The target was the BppU N-terminal domain-containing protein.

Target sequence: MASISNLFVDQGSDFNITVSLTDATDSALNLASTTFLGQVRKSHGSNTVKATFNTSNDGVGGNLTLNLTDTQTAALESGRYVYDVIQTASDGIKTRLIEGQLIVTPSVSRS

Starting minibinder sequence: SKNLRIRIYNSPAQNYLYKLMKEKGFSQALANKLVFKAFRKFSSSEELYNEFLERFIEIIEKNFKDISEKDEEKIEKLFDEFLEEFEKKYLQ

Predicted structure:
């Protein structure tokens, strides 16, 4: 079952979160040979991807970074979005790891 | 996934560390590497994780004035040495 986490993104700023994946014994899951897809859309039914997370992981360490660059967050209009992150294992099995709302807060100072 | 546990920290200190390292000319990959080390080490305490990062930010500011002082071996050594010192202080 996916973890639910609402994300708060400052428009025009880099966004980074770190996700740790462990088994029930708190042992890190090996992320080598796995891939991650995280998409942001206005609604679950929307055909338009508003942003795609950049991902990086440390393999045997079981840690995943989800990133949106300042250019990506600047291109997102302020408001509420939905997102999820899907892992594809080496055998092709897909698992939704995280889902929730992504809230883009507008900048007051602009340049 | 069966038996999967997920831990997430959405930390202002972490956000600032990424910004600061970018300003000093360090890559996202290096920043991720350092964050991953801290994230593993302080898996039981978000408060200690944040305190560690806040103090490491100060070390970066003192040792890297601008991009011209970028030195990846130096920042990794400073990180590892400080992580070891921090652990000894808070685990003993």
């Amino acid at each position: 079952m996916a973890s639910i986490s609402n994300l708060f993104v400052d428009q025009g700023s880099d966004f980074n979160i770190t996700v740790s994946l462990t088994d029930a014994t708190d042992s890190a899951l090996n992320l080598a040979s796995t891939t991650f897809l995280g998409q942001v859309r206005k609604s679950h039914g929307s055909n338009t991807v508003k942003a795609t997370f950049n991902t990086s992981n440390d393999g045997v360490g079981g840690n995943l970074t989800l990133n949106l660059t300042d250019t990506q967050t600047a291109a997102l209009e302020s408001g509420r979005y939905v997102y999820d992150v899907i892992q594809t294992a080496s055998d092709g099995i897909k698992t939704r790891l995280i889902e929730g709302q992504l809230i883009v807060t507008p900048s007051v100072s602009r340049s | 996934s069966k038996n999967l546990r997920i831990r997430i920290y959405n930390s202002p200190a972490q956000n600032y560390l990424y910004k600061l390292m970018k300003e000093k000319g360090f890559s996202q990959a290096l920043a991720n590497k350092l964050v991953f080390k801290a994230f593993r080490k302080f898996s039981s305490s978000e408060e200690l994780y944040n305190e560690f990062l806040e103090r490491f930010i100060e070390i970066i500011e003192k040792n890297f004035k601008d991009i011209s002082e970028k030195d990846e071996e130096k920042i990794e050594k400073l990180f590892d040495e400080f992580l070891e010192e921090f652990e000894k202080k808070y685990l003993q």

All structures and all effects of substitutions were inferred from computational predictions, not measured.

The first variant changed binder Arg40 to Ser and Glu87 to Ala. It ranked higher than the starting design, and both substitutions were kept. In helix 2, Arg40 had formed a salt bridge with target Asp58, whereas Ser40 hydrogen-bonded to target Asn63. Position 87, in helix 4, made no lasting contact either way. A short polar side chain may suit position 40, although the substitutions were not tested separately.

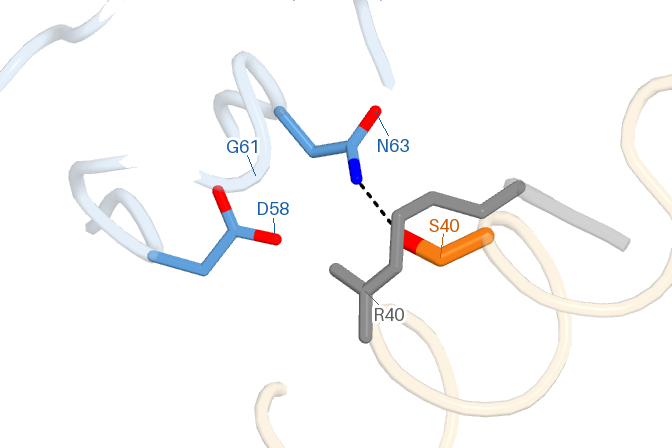
Binder Arg40 (gray) to Ser (orange), with target Asp58, Gly61 and Asn63 (blue). The close-ups each come from a single predicted structure, whose polar contacts are dashed; the text counts only contacts that most of the models share.

Changing Asn10 to Leu in a binder loop left the ranking about the same and was not adopted. Asn10 had rested against target Ile17, while leucine only grazed target Ser5 and Asn6, apparently finding little surface to bury.

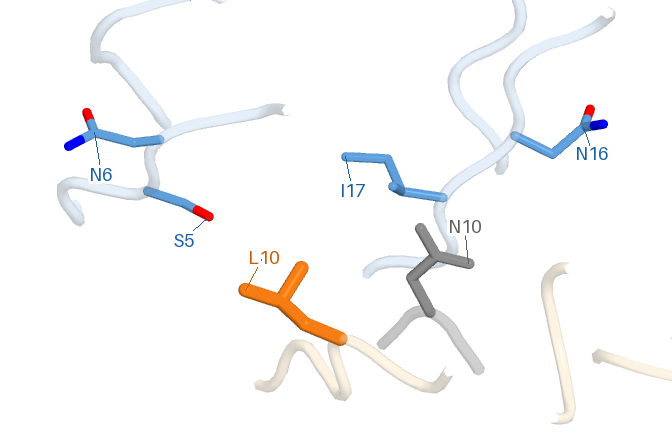
Binder Asn10 to Leu, with target Ser5, Asn6, Asn16 and Ile17.

A variant combining binder Arg5 to His and Lys22 to Arg was predicted to bind far worse than the best design so far. In the binder's strand, His5 kept the backbone pairing with target Thr22, but lost the hydrogen bond to the backbone of target Ala24 and traded the salt bridge with target Asp26 for a hydrogen bond. In helix 1, Arg22 retained the salt bridges to target Asp14 and Asp70 but no longer packed against Asp14. Either substitution could have caused the drop.

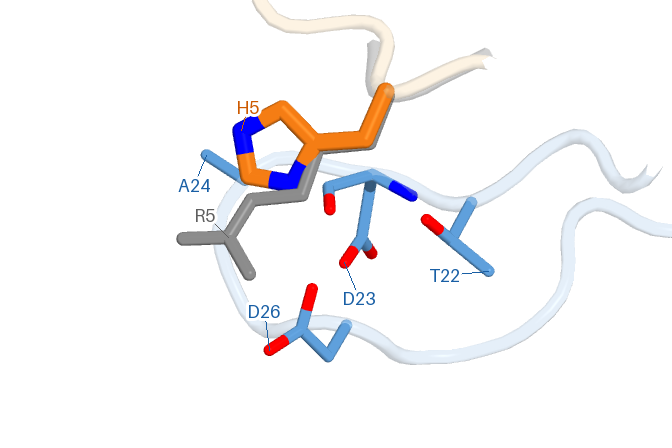
Binder Arg5 to His, with target Thr22, Asp23, Ala24 and Asp26.

Phe36 to Ile, in binder helix 2, ranked far lower. The ring had spanned target Ser56, Asn57, Asp58, Asn63, Leu64 and Thr65, of which isoleucine reached only Asp58 and Asn63. The smaller, branched side chain probably could not replace a broad aromatic face.

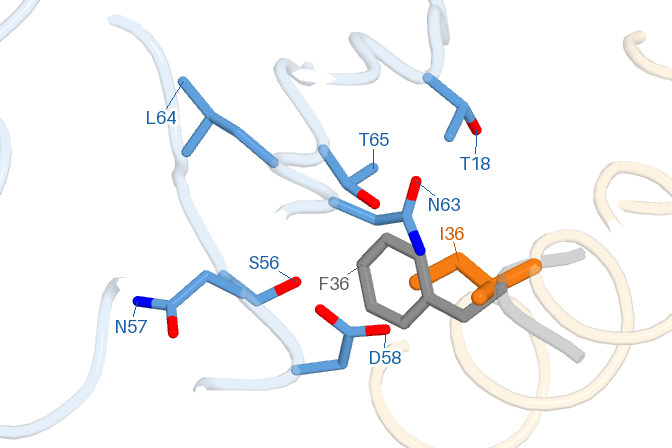
Binder Phe36 to Ile, with target Thr18, Ser56 through Asp58, and Asn63 through Thr65.

With Ser44 to Lys, the binder ranked higher, and this variant became the best design so far. Neither residue at this loop position held a steady contact with the target. Elsewhere, binder Asn32 gained a hydrogen bond to target Thr65, binder Tyr9 lost its backbone pairing with target Thr18, and packing shifted along the strand. These mixed changes did not explain the gain.

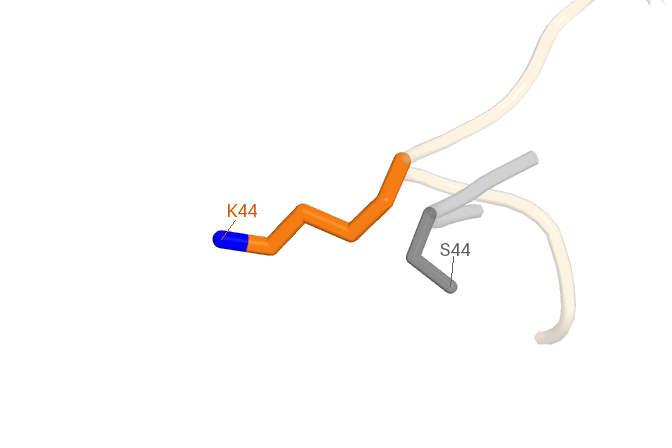
Binder Ser44 to Lys, with no target residue near enough to be drawn.

Binder Phe36 to Ile was then tried in the Lys44 background, where it was predicted to bind far worse. Isoleucine touched target Ser56, Asn57, Asp58 and Thr65 but lacked the ring's contacts with target Thr18, Asn63 and Leu64. Although it settled differently this time, it again covered only part of the patch.

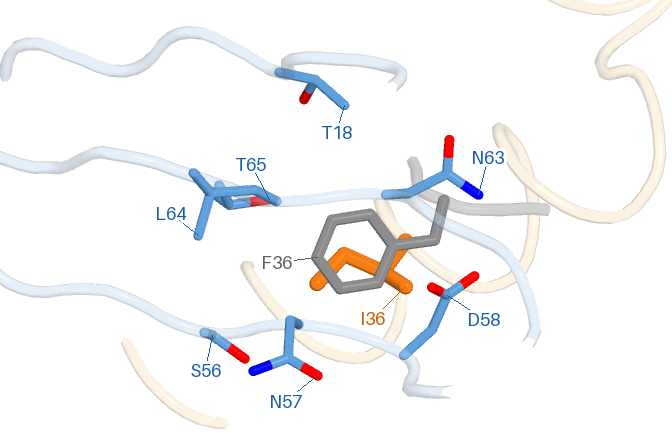
Binder Phe36 to Ile, with target Thr18, Ser56 through Asp58, and Asn63 through Thr65.

Together, binder Phe39 to Val and Glu54 to Ser ranked higher and were carried forward. In helix 2, Phe39 had lain against target Thr18 and Ser20, while Val39 met target Thr18 and Asn63. Position 54, in helix 3, stayed out of the interface. Binder Tyr9 regained its backbone pairing with target Thr18 and packed against it, although some other strand packing was lost. Valine may have left the strand more room, but its effect was not isolated.

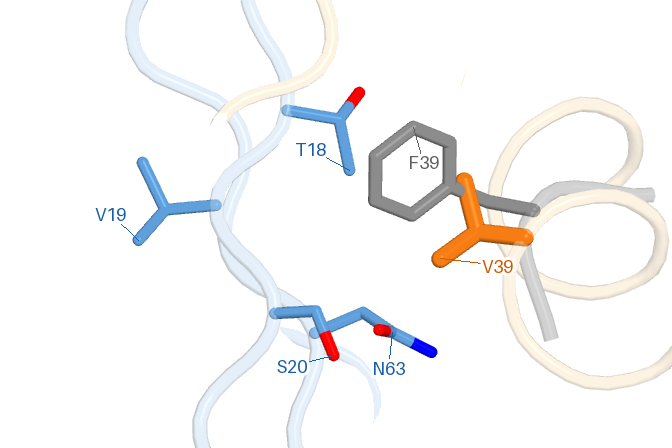
Binder Phe39 to Val, with target Thr18, Val19, Ser20 and Asn63.

Changing binder Val39 to Ser and Ser40 to Asp lowered the ranking. Ser39 barely reached target Thr18 and Asn63, against which valine had packed. Asp40 kept the hydrogen bond to target Asn63 but put a negative charge near target Asp58. Lost packing, charge repulsion or both could account for the decline.

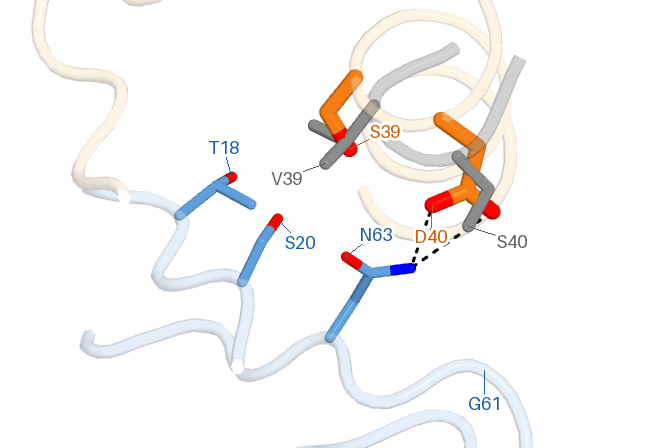
Binder Val39 to Ser and Ser40 to Asp, with target Thr18, Ser20, Gly61 and Asn63.

Binder Lys2 to Ser with Lys70 to Ala left predicted binding essentially unchanged, and neither was kept. Both loop positions lacked a persistent target contact before and after substitution, consistent with the neutral result.

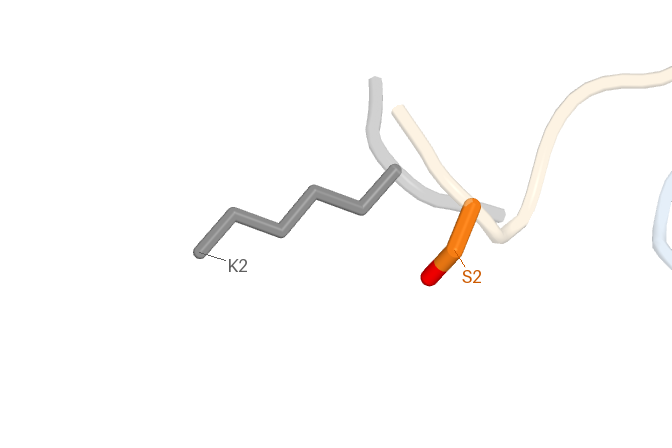
Binder Lys2 to Ser, with no target residue near enough to be drawn.

Ser43 to Arg, in a binder loop, ranked about level with the best design so far and was not retained. Serine had made no steady contact, whereas arginine hydrogen-bonded to target Ser20, Asn63 and the Gly61 backbone, and lay against target Thr22. However, a salt bridge between binder Lys44 and target Asp26, present by this stage, disappeared. That loss, or the cost of ordering a flexible side chain, may have offset the new bonds.

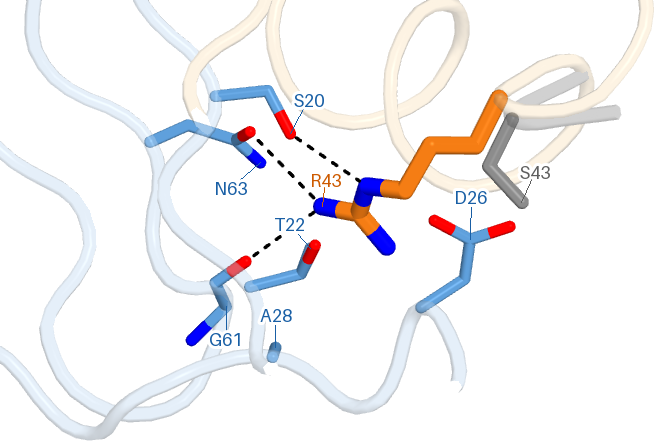
Binder Ser43 to Arg, with target Ser20, Thr22, Asp26, Ala28, Gly61 and Asn63.

The variant with binder Leu4 to Arg was predicted to bind about equally well, so leucine stayed. From the loop preceding the strand, Leu4 had packed against target Leu21 and Leu29. Arginine kept the Leu29 contact and hydrogen-bonded to target Gln87, suggesting a roughly even exchange of nonpolar packing for a polar bond.

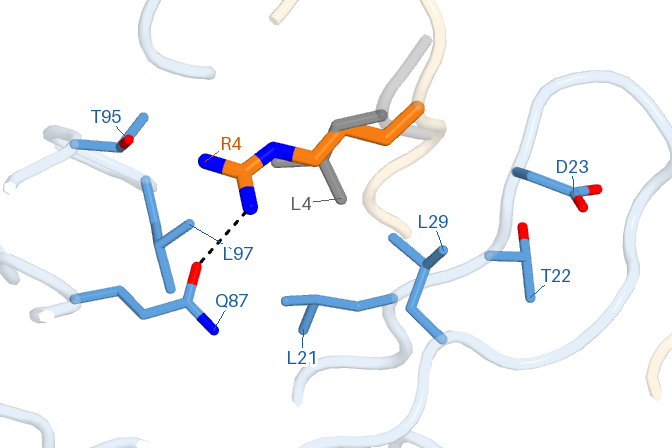
Binder Leu4 to Arg, with target residues including Leu21, Leu29 and Gln87.

Binder Ile6 to His, paired with Gln14 to Ile, ranked lower. In the strand, Ile6 had contacted target Ser3, Leu21 and Leu97. Histidine hydrogen-bonded to Ser3 and touched target Val19 but lost both leucines. In helix 1, Gln14 had only skimmed the target, and Ile14 made no stable contact. Poorer hydrophobic packing at position 6 was a plausible cause, though position 14 could also have contributed.

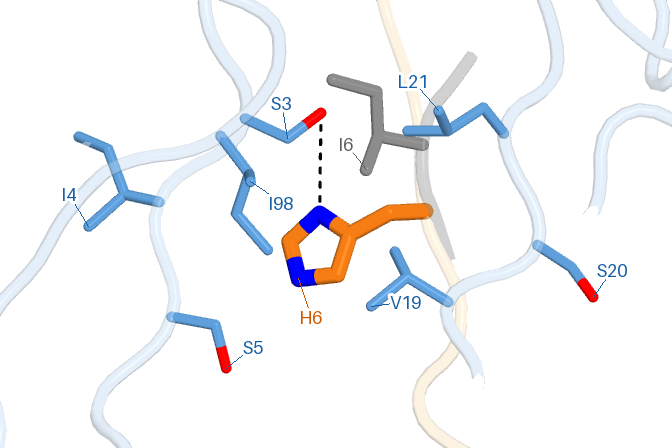
Binder Ile6 to His, with target residues including Ser3, Val19, Leu21 and Ile98.

When binder Gln14 to Lys was combined with Lys22 to Arg, the ranking fell sharply. Lys14 gained a hydrogen bond to the backbone of target Asn16, and Arg22 preserved the salt bridges to target Asp14 and Asp70. Binder Val35 lost its packing against target Thr18, but the contacts did not explain so large a fall. Both variants containing Arg22 ranked far lower, which cast suspicion on it without isolating its effect.

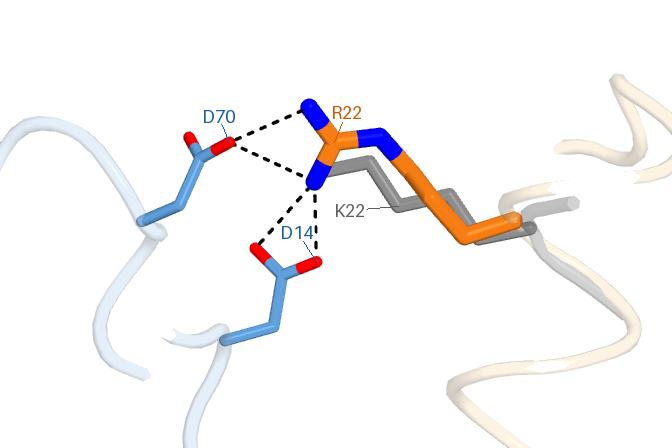
Binder Lys22 to Arg, with target Asp14 and Asp70.

A variant carrying binder Phe36 to Leu and Ser40 to Glu was predicted to bind far worse. Leu36 still touched target Thr18, Asp58 and Asn63 but lost Asn57, Leu64 and Thr65. Glu40 gave up the hydrogen bond to target Asn63 and found no steady replacement. The reduced coverage at position 36 resembled that with isoleucine, although glutamate may have added to the penalty.

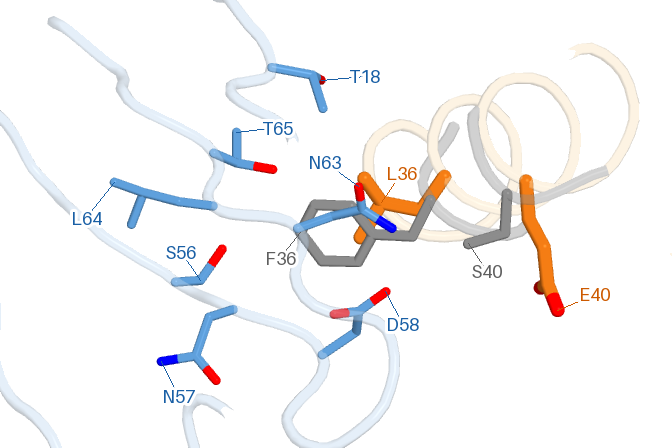
Binder Phe36 to Leu and Ser40 to Glu, with target Thr18, Ser56 through Asp58, and Asn63 through Thr65.

Val35 to His with Val39 to Ser, both in binder helix 2, ranked far lower. The binder could not be placed reliably on the target, so its new contacts were unknown. Both valines had packed against target Thr18, and replacing them with more polar residues may have unseated the helix.

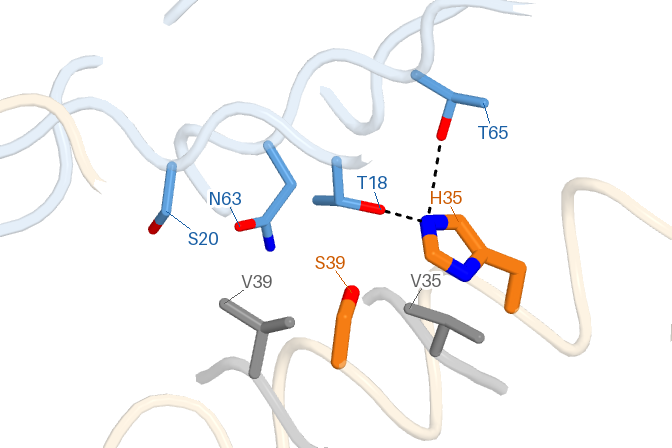
Binder Val35 to His and Val39 to Ser, with target Thr18, Ser20, Asn63 and Thr65.

Changing binder Leu4 to Phe and Arg5 to Glu made little difference to the ranking, and neither was adopted. Phe4 kept target Leu29 and exchanged target Leu21 for Thr95 and Leu97. Glu5 retained only the backbone pairing with target Thr22, losing the contacts with target Ala24 and Asp26. Either the ring compensated, or the Arg5 side chain mattered less than its contacts suggested.

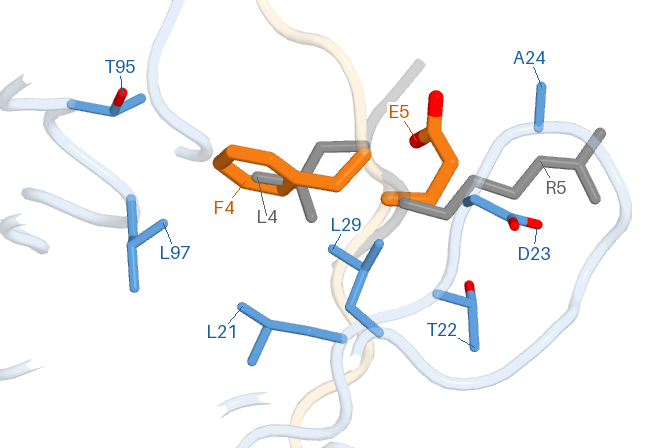
Binder Leu4 to Phe and Arg5 to Glu, with target Leu21 through Ala24, Leu29, Thr95 and Leu97.

The best design overall carried Phe39 to Val, Arg40 to Ser, Ser44 to Lys, Glu54 to Ser and Glu87 to Ala. It ranked far higher than the starting design, and its interface was predicted with confidence.

Final minibinder sequence: SKNLRIRIYNSPAQNYLYKLMKEKGFSQALANKLVFKAVSKFSKSEELYNEFLSRFIEIIEKNFKDISEKDEEKIEKLFDEFLEEFAKKYLQ

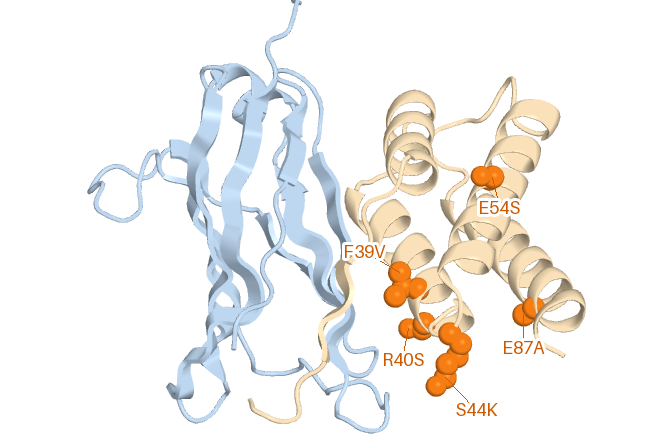
The final complex, with the target in pale blue, the binder in pale orange and side chains that differ from the start as orange spheres.

Taken together, the predictions favored a binder that paired a strand with the target and packed a helix alongside. Binder Asn3, Arg5, Arg7 and Tyr9 formed backbone hydrogen bonds with target Ala24, Thr22, Ser20 and Thr18, respectively, while hydrophobic Ile6 met target Leu21 and Leu97. The clearest side-chain preference was for phenylalanine at binder position 36, covering target Thr18, Asn57, Asp58 and Asn63 through Thr65. Combined substitutions also pointed to compact nonpolar residues at binder positions 35 and 39, a small neutral hydrogen-bonding residue at 40, and lysine at 22, facing target Asp14 and Asp70. Lysine was favored over serine at binder position 44 and reached target Asp26 in the final model, although its benefit appeared before that contact did.

The predictions argued against smaller aliphatic residues at binder position 36. Less certainly, because each came with another substitution, they disfavored histidine at 5, 6 or 35, isoleucine or lysine at 14, arginine at 22, serine at 39, and acidic residues at 40, near target Asp58. Binder positions 2, 4, 10, 43 and 70 tolerated the substitutions tried, and added hydrogen bonds did not by themselves ensure better predicted binding.